# What does this UPF0102 protein ask of a nanobody?

## What is the target?

The target is UPF0102 protein DCZ12_08750 from a Gammaproteobacteria bacterium, and the sequence shown may be only one domain of it. UPF0102 is a label for a family of uncharacterized proteins.

Target sequence: MLKAKTTTIGKQAEKVALHYLTQQGLTLESQNFHSRWGEIDLIMRDHNATLIFVEVRSRKKSRYGNAASSVNITKQQKLIKTALVYLQKFKSPPNTRFDVIAIDHHTGDDLNAHIQWIQNAFESQG

## Where does the nanobody sit, and how does it start?

The site combines a helix, neighboring strands and several loops. Target residues I80, A83, L84, L87 and F98 offer a greasy surface. Around it lie polar Q77 and Q88, positively charged R36, K81 and K91, negatively charged E123, and a loop containing P93, P94 and N95.

The binder is a nanobody, a single antibody domain, numbered here sequentially along its chain.

Starting sequence: QVQLQESGGGLVQAGGSLRLSCAASGNIRSLRIMGWYRQAPGKEREFVAAIESSGNTFYADSVKGRFTISRDNAKNTVYLQMNSLKPEDTAVYYCASVFRGYWGQGTQVTVSS

A model of the two together, with the target as the first chain:
């Protein structure tokens, strides 16, 4: 059985998120970083050298409402584990945070999707 | 500010056990993720284990089943119980709150064959 083509929509959403975040002044550090626990869509850096782990979510708007933009606990743990692996390469690890880019689509080919940037979307620190 | 100080390292024969401790100068309940990393001579630092304030744990594949991380928030201490030690576990072990940028000074673990 062939895999569903949701990865094509997901890759387009990642490109939109990357472009948006770059326009906001962030620089790309890494993309699609994998560990055996999961992957991180975008790893960005701001002008203060804060390392920002970004989860990109694509939601299709419907007449019954939107999917929630929050990251569930299981996904948060996978992102945390993957970030712990990423950070092992730094002798002096930077400040970090986890952000979400939520992209709401209307039906069709509307490329003017609504982008919601949720900074510090969940706590990886106390 | 949080300061982290490791202890419990030393020399041990292969198959032996050690328990590392990490004492924090502050209340570690506010530090959601605490962990251990290690660095062998000439190698890059690698992740070993982490524990959430909730008690959930994560382990590198190389130590899973042999190492146990725990935390005692009342004592502001994180532990790493290391069993079935192998020579390849020889490294300096660092306690960390890595998402907050806090690292200890490290403690040497040497496993002889």
């Amino acid at each position: 059985m062939l895999k569903a083509k949701t990865t094509t929509i997901g890759k387009q959403a990642e490109k939109v998120a990357l472009h948006y975040l770059t326009q906001q002044g962030l620089t790309l550090e890494s993309q699609n970083f994998h560990s055996r626990w999961g992957e991180i869509d975008l790893i960005m850096r701001d002008h203060n050298a804060t390392l920002i782990f970004v989860e990109v979510r694509s939601r299709k708007k419907s007449r019954y409402g939107n999917a929630a933009s929050s990251v569930n606990i299981t996904k948060q743990q996978k992102l945390i584990k993957t970030a712990l692996v990423y950070l092992q390469k730094f002798k002096s690890p930077p400040n970090t945070r986890f952000d979400v880019i939520a992209i709401d689509h209307h039906t069709g080919d509307d490329l003017n999707a609504h982008i919601q940037w949720i900074q510090n979307a969940f706590e990886s620190q106390g | 500010q949080v300061q982290l100080q490791e202890s419990g390292g030393g020399l041990v024969q292969a198959g032996g056990s050690l328990r590392l401790s990490c004492a924090a100068s502050g209340n570690i309940r506010s530090l959601r993720i605490m962990g251990w990393y290690r660095q062998a001579p000439g190698k890059e630092r690698e992740f070993v284990a982490a524990i959430e304030s909730s008690g959930n744990t994560f382990y590198a594949d190389s130590v899973k089943g042999r190492f146990t991380i725990s935390r005692d928030n009342a004592k502001n201490t994180v532990y790493l119980q290391m069993n079935s030690l192998k020579p390849e576990d020889t490294a300096v072990y660092y306690c960390a709150s890595v998402f907050r940028g806090y690292w200890g000074q490290g403690t040497q673990v040497t496993v002889s064959s």

In the starting design, binder F99 in CDR3 lies against I80, A83, L84, L87 and F98, while its backbone hydrogen-bonds to T96. F58 in CDR2 covers I80, K81 and L84, and I33 in CDR1 meets I80. On the framework, the Y37 side chain hydrogen-bonds to the backbone of L84, and D61 forms a salt bridge with R36.

Every structure and outcome below is computed by a prediction model; none has been tested in the laboratory.

## F99P + R100G

Is binding to the target worse or better with F99P + R100G, two neighboring mutations in CDR3?

Result: Neither; predicted binding is unchanged, and the starting design remains the best design so far.

F99 begins with broad greasy contact, but P99 keeps only F98 and loses the backbone bond to T96. R100 has no steady partner, and G100 only grazes N95 and T96. The binder also shifts, and R32 leaves E123. These losses do not explain the unchanged outcome.

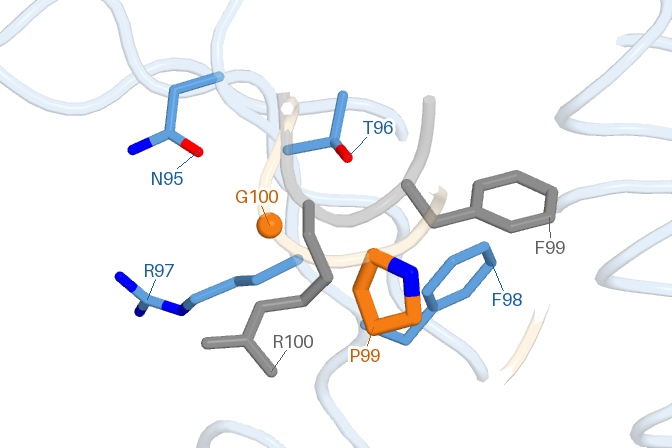
F99P + R100G near target residues N95, T96, R97 and F98, with the old binder laid onto the new pose; old side chains are gray, new ones orange and target residues blue. Each close-up shows one of several predicted models, with close polar atoms joined by dashes; the discussion ignores those that don't recur across predictions.

## I33V + F58Y

Would I33V in CDR1 plus F58Y in CDR2 make the binder better?

Result: Probably, yes; the prediction is better, so both mutations are carried forward.

V33 still meets I80, as I33 did. Y58 keeps F58's contacts with I80, K81 and L84 and adds Q77. Tyrosine retains the aromatic ring while adding a polar hydroxyl, which may suit this mixed surface. R32 loses its contact with E123, and the separate contributions of the two mutations remain unknown.

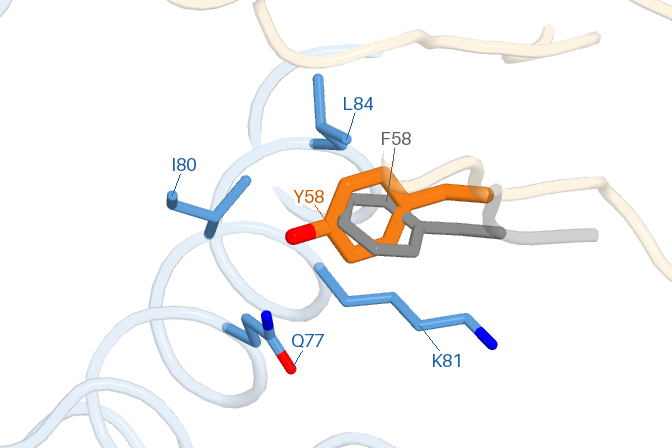
F58Y beside target residues Q77, I80, K81 and L84.

## V33L + R100M

I hope you don't mind my asking, but does V33L in CDR1 plus R100M in CDR3 reduce how well the binder holds onto the target?

Result: No, the predicted hold is unaffected; the best design so far keeps V33 and R100.

V33 rests on I80, whereas L33 turns to L84. R100 has a salt bridge with E123, which uncharged M100 cannot make; it only grazes N95. Y59 gains a backbone hydrogen bond to K81, but R32 loses one to Q76 and F99 loses L84. The gains and losses may offset each other.

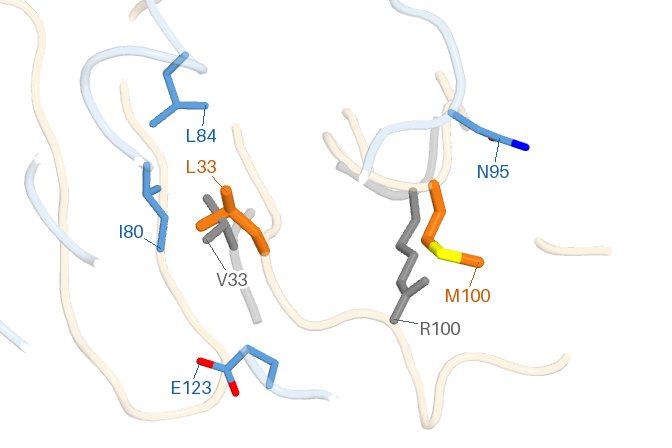
V33L + R100M near target residues I80, L84, N95 and E123.

## R100Q + G101E

Is binding to the target worse or better with R100Q + G101E, both in CDR3?

Result: Worse, according to the prediction; the best design so far is retained.

Q100 replaces R100's salt bridge to E123 with a hydrogen bond. G101 lightly meets P93, P94 and N95, while E101 settles against P94 and N95. Meanwhile, F99 loses a backbone hydrogen bond to T96. Swapping a charged partner of E123 for a neutral one may contribute, but the pair does not show which mutation matters more.

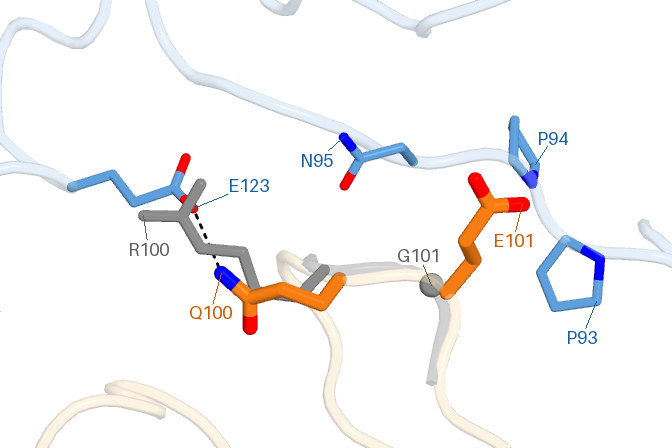
G101E + R100Q near target residues P93, P94, N95 and E123.

## Y59K + F99L

Would Y59K in CDR2 plus F99L in CDR3 make the binder better?

Result: Probably not; it looks far worse in the prediction, and the best design so far stands.

Y59 makes slight contact with K81, and K59 makes equally slight contact with W37. L99 keeps its backbone bonds to T96 and its contact with F98, but loses I80, A83, L84 and L87. Leucine is smaller than phenylalanine and lacks its ring, so it probably covers the greasy patch less well. Y37, F47 and A50 also lose contacts, despite a new R29 salt bridge with E123 and a W103 contact with S92.

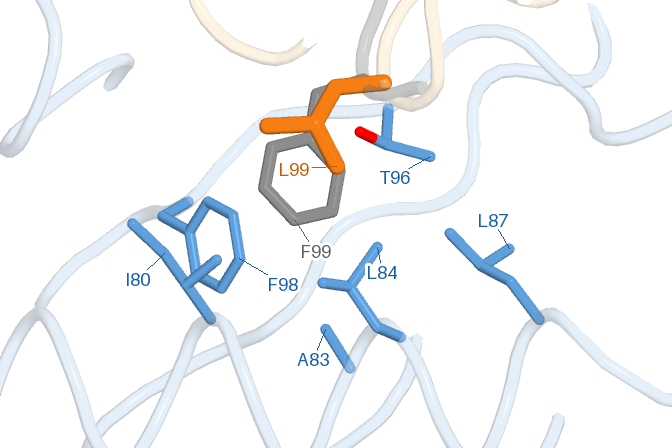
F99L near target residues I80, A83, L84, L87, T96 and F98.

## S53T + V98P

I hope you don't mind my asking, but does S53T in CDR2 plus V98P in CDR3 reduce how well the binder holds onto the target?

Result: No, the hold is predicted to become firmer; T53 and P98 join the best design so far.

Neither S53 nor T53 has a steady target contact. V98 and P98 both rest on L84. Y59 gains a backbone hydrogen bond to K81. Proline is more rigid than valine, which may help hold CDR3 in place, but the contacts do not settle the cause or separate the two mutations.

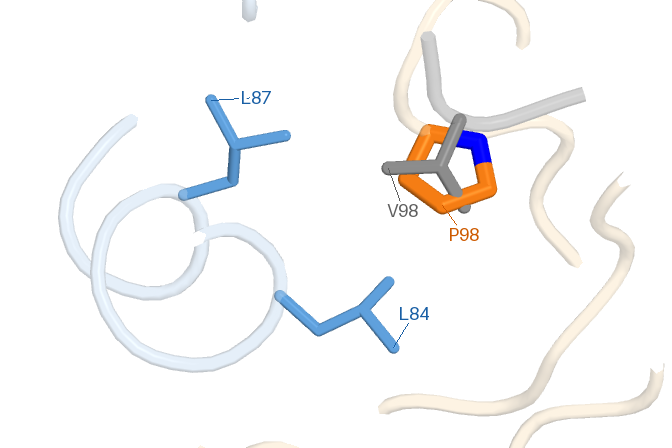
V98P near target residues L84 and L87.

## N56G + F99V

Is binding to the target worse or better with N56G in CDR2 plus F99V in CDR3?

Result: Worse, and by a large predicted margin; the best design so far is unchanged.

N56 only brushes Q77, and G56 has no steady contact. V99 keeps F98 and one backbone bond to T96, but loses I80, A83, L84 and L87. Valine's smaller side chain probably leaves much of the greasy surface uncovered. Y58 also loses Q77 and I80, and A50 loses L84, although V33 gains I80.

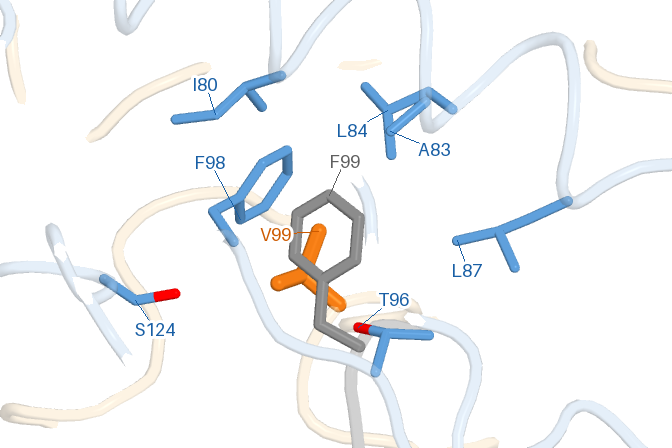
F99V near target residues I80, A83, L84, L87, T96, F98 and S124.

## R32N + N56I

Would R32N in CDR1 plus N56I in CDR2 make the binder better?

Result: Probably, yes; the prediction improves, and both mutations enter the best design so far.

R32 lies against E123. The N32 side chain instead hydrogen-bonds to E123, including its backbone. N56 barely meets Q77, while I56 rests firmly against it. A small polar side chain at 32 and a larger greasy one at 56 both appear compatible with their surroundings, though their effects are not separated.

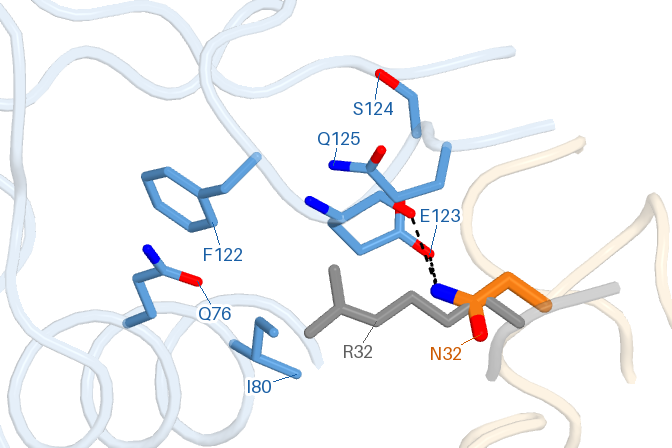
R32N near target residues Q76, I80, F122, E123, S124 and Q125.

## Y58V + G101S

I hope you don't mind my asking, but does Y58V in CDR2 plus G101S in CDR3 reduce how well the binder holds onto the target?

Result: Yes, the predicted hold is greatly reduced; Y58 and G101 stay in the best design so far.

Y58 covers Q77, I80, K81 and L84, but V58 keeps only K81 and L84. S101 gains side-chain hydrogen bonds to the backbone of P93, P94 and N95. Even so, the binder shifts, and Y37 and F47 lose hydrogen bonds to L84 and Q88. Valine lacks tyrosine's size and ring, a likely handicap here.

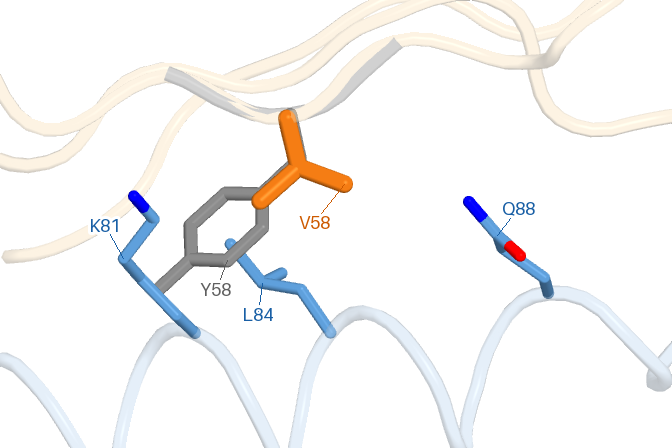
Y58V near target residues K81, L84 and Q88, with the old binder laid onto the new pose.

## F99P + R100W

Is binding to the target worse or better with F99P + R100W in CDR3?

Result: Worse, with a large predicted drop; the best design so far remains in place.

F99 now spans I80, A83, L84, L87, F98 and E123, with backbone bonds to T96. R100 pairs with E123 and hydrogen-bonds to the backbone of T96. The new design has no reliably predicted placement, so its contacts cannot be read. Tryptophan cannot replace arginine's positive charge, but the failure cannot be assigned to either mutation.

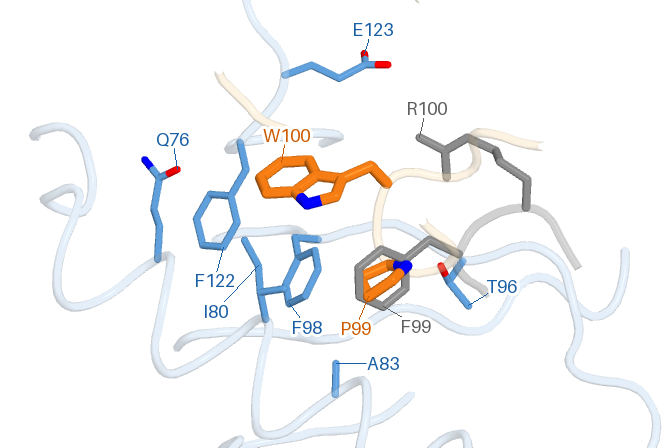
F99P + R100W near target residues Q76, I80, A83, T96, F98, F122 and E123.

## S30L + L31M

Would S30L + L31M, both in CDR1, make the binder better?

Result: Probably not; it looks unchanged in the prediction, and the best design so far keeps S30 and L31.

S30 slightly touches G126, while L30 has no steady contact. L31 grazes E123, and M31 grazes Q125 instead. With so little contact before or after, these positions probably have little influence.

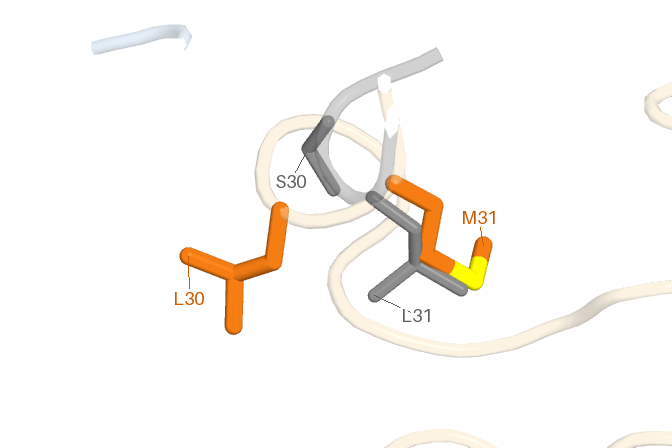
S30L + L31M, with no target residue close enough to be drawn.

## Y58N + P98V

I hope you don't mind my asking, but does Y58N in CDR2 plus P98V in CDR3 reduce how well the binder holds onto the target?

Result: Yes, the hold is predicted to be much weaker; the best design so far is retained.

Y58's broad contact shrinks to light touches from N58 on W37, L84, V85 and Q88. Asparagine is smaller and has no ring, so it probably makes a poor substitute. V98 still rests on L84, as P98 did. Y59 loses its backbone bond to K81, and R100 loses its bond to the backbone of T96.

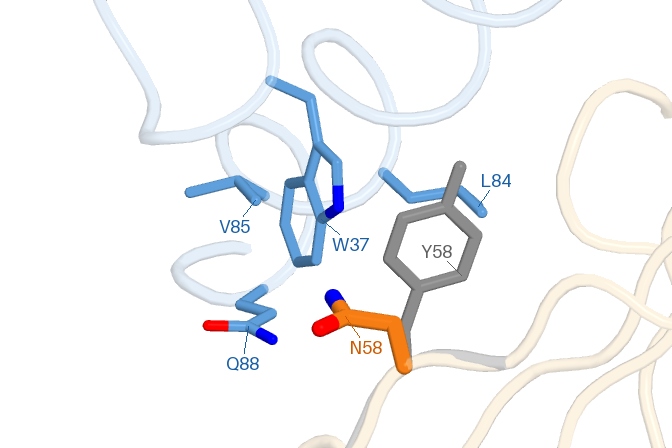
Y58N near target residues W37, L84, V85 and Q88, with the old binder laid onto the new pose.

## Y58R + F99W

Is binding to the target worse or better with Y58R in CDR2 plus F99W in CDR3?

Result: Worse, by a large predicted margin; neither mutation is carried forward.

Y58 and F99 together cover much of the helix, and F99 also reaches F98 and E123. With R58 and W99, the model gives no trustworthy arrangement. Tryptophan is aromatic but larger than phenylalanine, so size may be a problem; R58 changes too, leaving the cause open.

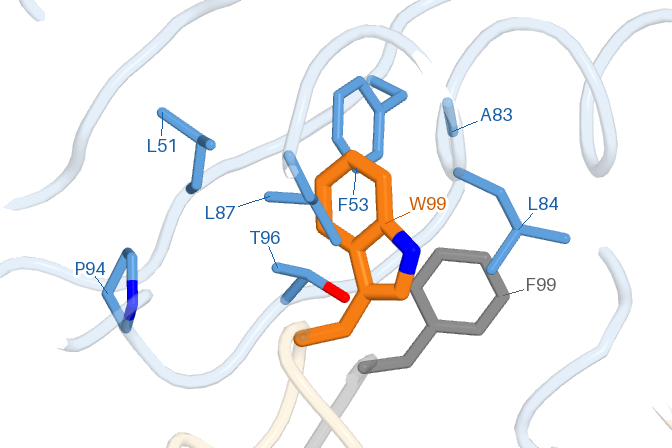
F99W near target residues L51, F53, A83, L84, L87, P94 and T96, with the variant laid onto the earlier design's pose.

## Y59Q + F99E

Would Y59Q in CDR2 plus F99E in CDR3 make the binder better?

Result: Probably not; it looks far worse in the prediction, and the best design so far stays.

Q59 preserves Y59's backbone hydrogen bond to K81. E99 also preserves the backbone bonds to T96, yet loses every side-chain contact F99 makes with I80, A83, L84, L87, F98 and E123. A negative charge is probably unwelcome on this greasy patch.

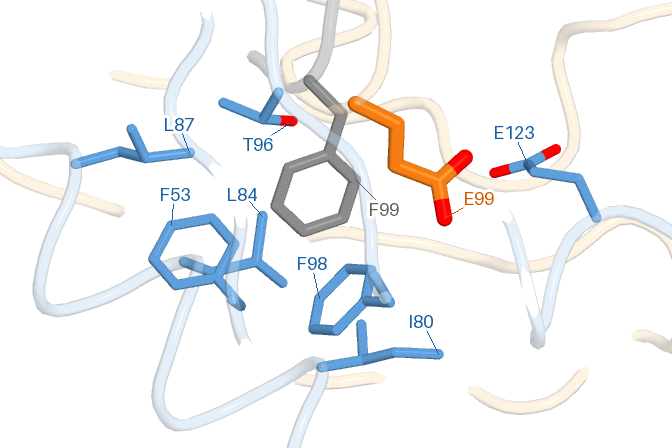
F99E near target residues F53, I80, L84, L87, T96, F98 and E123.

## Y58H + P98M

I hope you don't mind my asking, but does Y58H in CDR2 plus P98M in CDR3 reduce how well the binder holds onto the target?

Result: Yes, the predicted hold is greatly reduced; Y58 and P98 remain in the best design so far.

H58 keeps L84 but loses Q77, I80 and K81. M98 still meets L84. The binder shifts, and Y37 loses its hydrogen bond to the backbone of L84. Histidine has a ring, but it is smaller and more polar than tyrosine's, which may explain part of the loss.

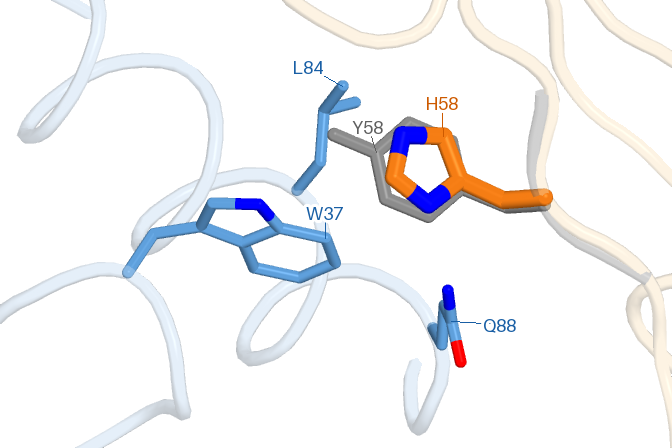
Y58H near target residues W37, L84 and Q88, with the old binder laid onto the new pose.

## Y59R + G101L

Is binding to the target worse or better with Y59R in CDR2 plus G101L in CDR3?

Result: Worse, according to the prediction; the best design so far keeps Y59 and G101.

R59 retains the backbone bond to K81. G101 only touches P93 and P94, while L101 rests more fully on P94 and N95, and F99 gains contact with T96. The contacts look no poorer, so they do not explain the decline.

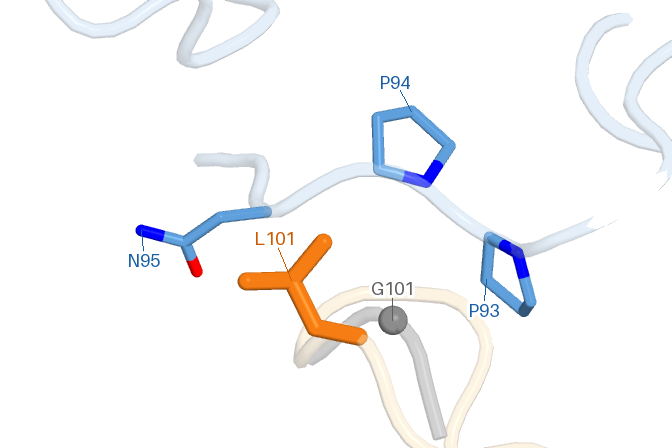
G101L near target residues P93, P94 and N95.

## E52M + Y58K

Would E52M + Y58K, both in CDR2, make the binder better?

Result: Probably not; it looks far worse in the prediction, and the best design so far is kept.

E52 barely meets I80, whereas M52 covers Q77 and I80. K58, however, keeps only K81 from Y58's wide contact. Lysine shares K81's positive charge, likely making them poor neighbors. A50 also loses L84, and R100 loses its bond to the backbone of T96.

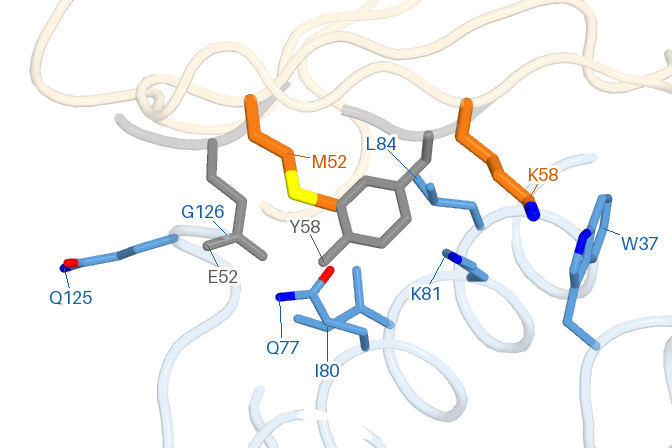
Y58K + E52M near target residues W37, Q77, I80, K81, L84, Q125 and G126.

## Y58N + F99Y

I hope you don't mind my asking, but does Y58N in CDR2 plus F99Y in CDR3 reduce how well the binder holds onto the target?

Result: Yes, the hold is predicted to fall sharply; the best design so far is unchanged.

Y58 and F99 provide the broadest contacts in the current interface. With N58 and Y99, no dependable placement emerges, so the new contacts cannot be judged. Y99 adds a polar hydroxyl where F99 meets a greasy surface, a possible drawback, but N58 may be equally responsible.

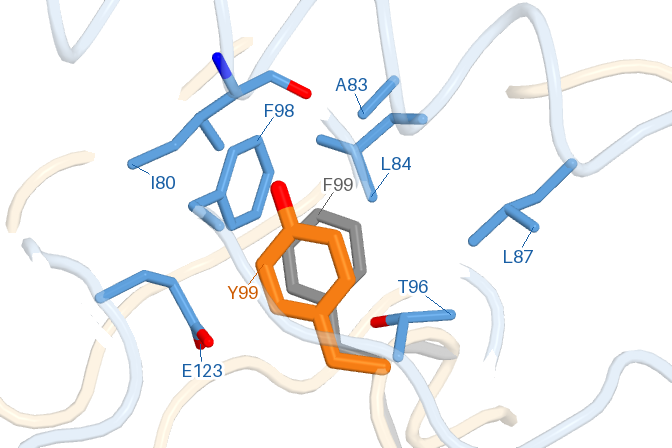
F99Y near target residues I80, A83, L84, L87, T96, F98 and E123, with the variant laid onto the earlier design's pose.

## Which design finishes best?

The overall best is the design formed by R32N + N56I, which also carries I33V, F58Y, S53T and V98P. It is predicted to be far better than the starting design, with a confidently modelled interface.

Final sequence: QVQLQESGGGLVQAGGSLRLSCAASGNIRSLNVMGWYRQAPGKEREFVAAIETSGITYYADSVKGRFTISRDNAKNTVYLQMNSLKPEDTAVYYCASPFRGYWGQGTQVTVSS

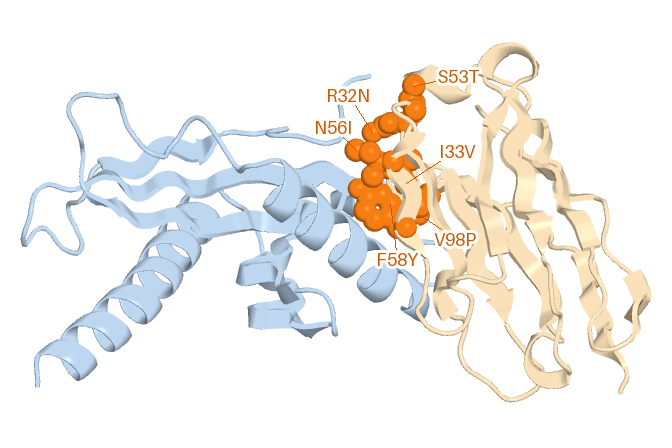
The whole final complex, with the target pale blue, the binder pale orange and side chains that differ from the start shown as orange spheres.

## What does this target want from a binder?

The predictions favor a large aromatic side chain at binder position 58, with tyrosine the best choice tried. It spans Q77, I80, K81 and L84. Valine, asparagine, histidine, lysine and arginine all appear in far worse designs, though always beside another mutation.

At 99, phenylalanine is the safest choice for the greasy patch of I80, A83, L84, L87 and F98. Leucine, valine, glutamate, tryptophan and tyrosine all accompany large predicted losses. Proline does so once, but leaves the starting design unchanged when paired with R100G. Backbone bonds to T96 alone do not rescue a poor side chain.

Around this core, the best design has asparagine at 32 facing E123, valine at 33, isoleucine at 56 against Q77, and proline at 98 against L84. These are favored as parts of successful pairs, not proven individually. Arginine at 100 can pair with E123, but its replacement is sometimes tolerated.

Glycine at 101 is worth keeping: glutamate, serine and leucine add contacts, yet all appear in worse designs. Above all, the predictions advise against trading the broad contacts of Y58 or F99 for small or charged side chains, even when new contacts appear elsewhere.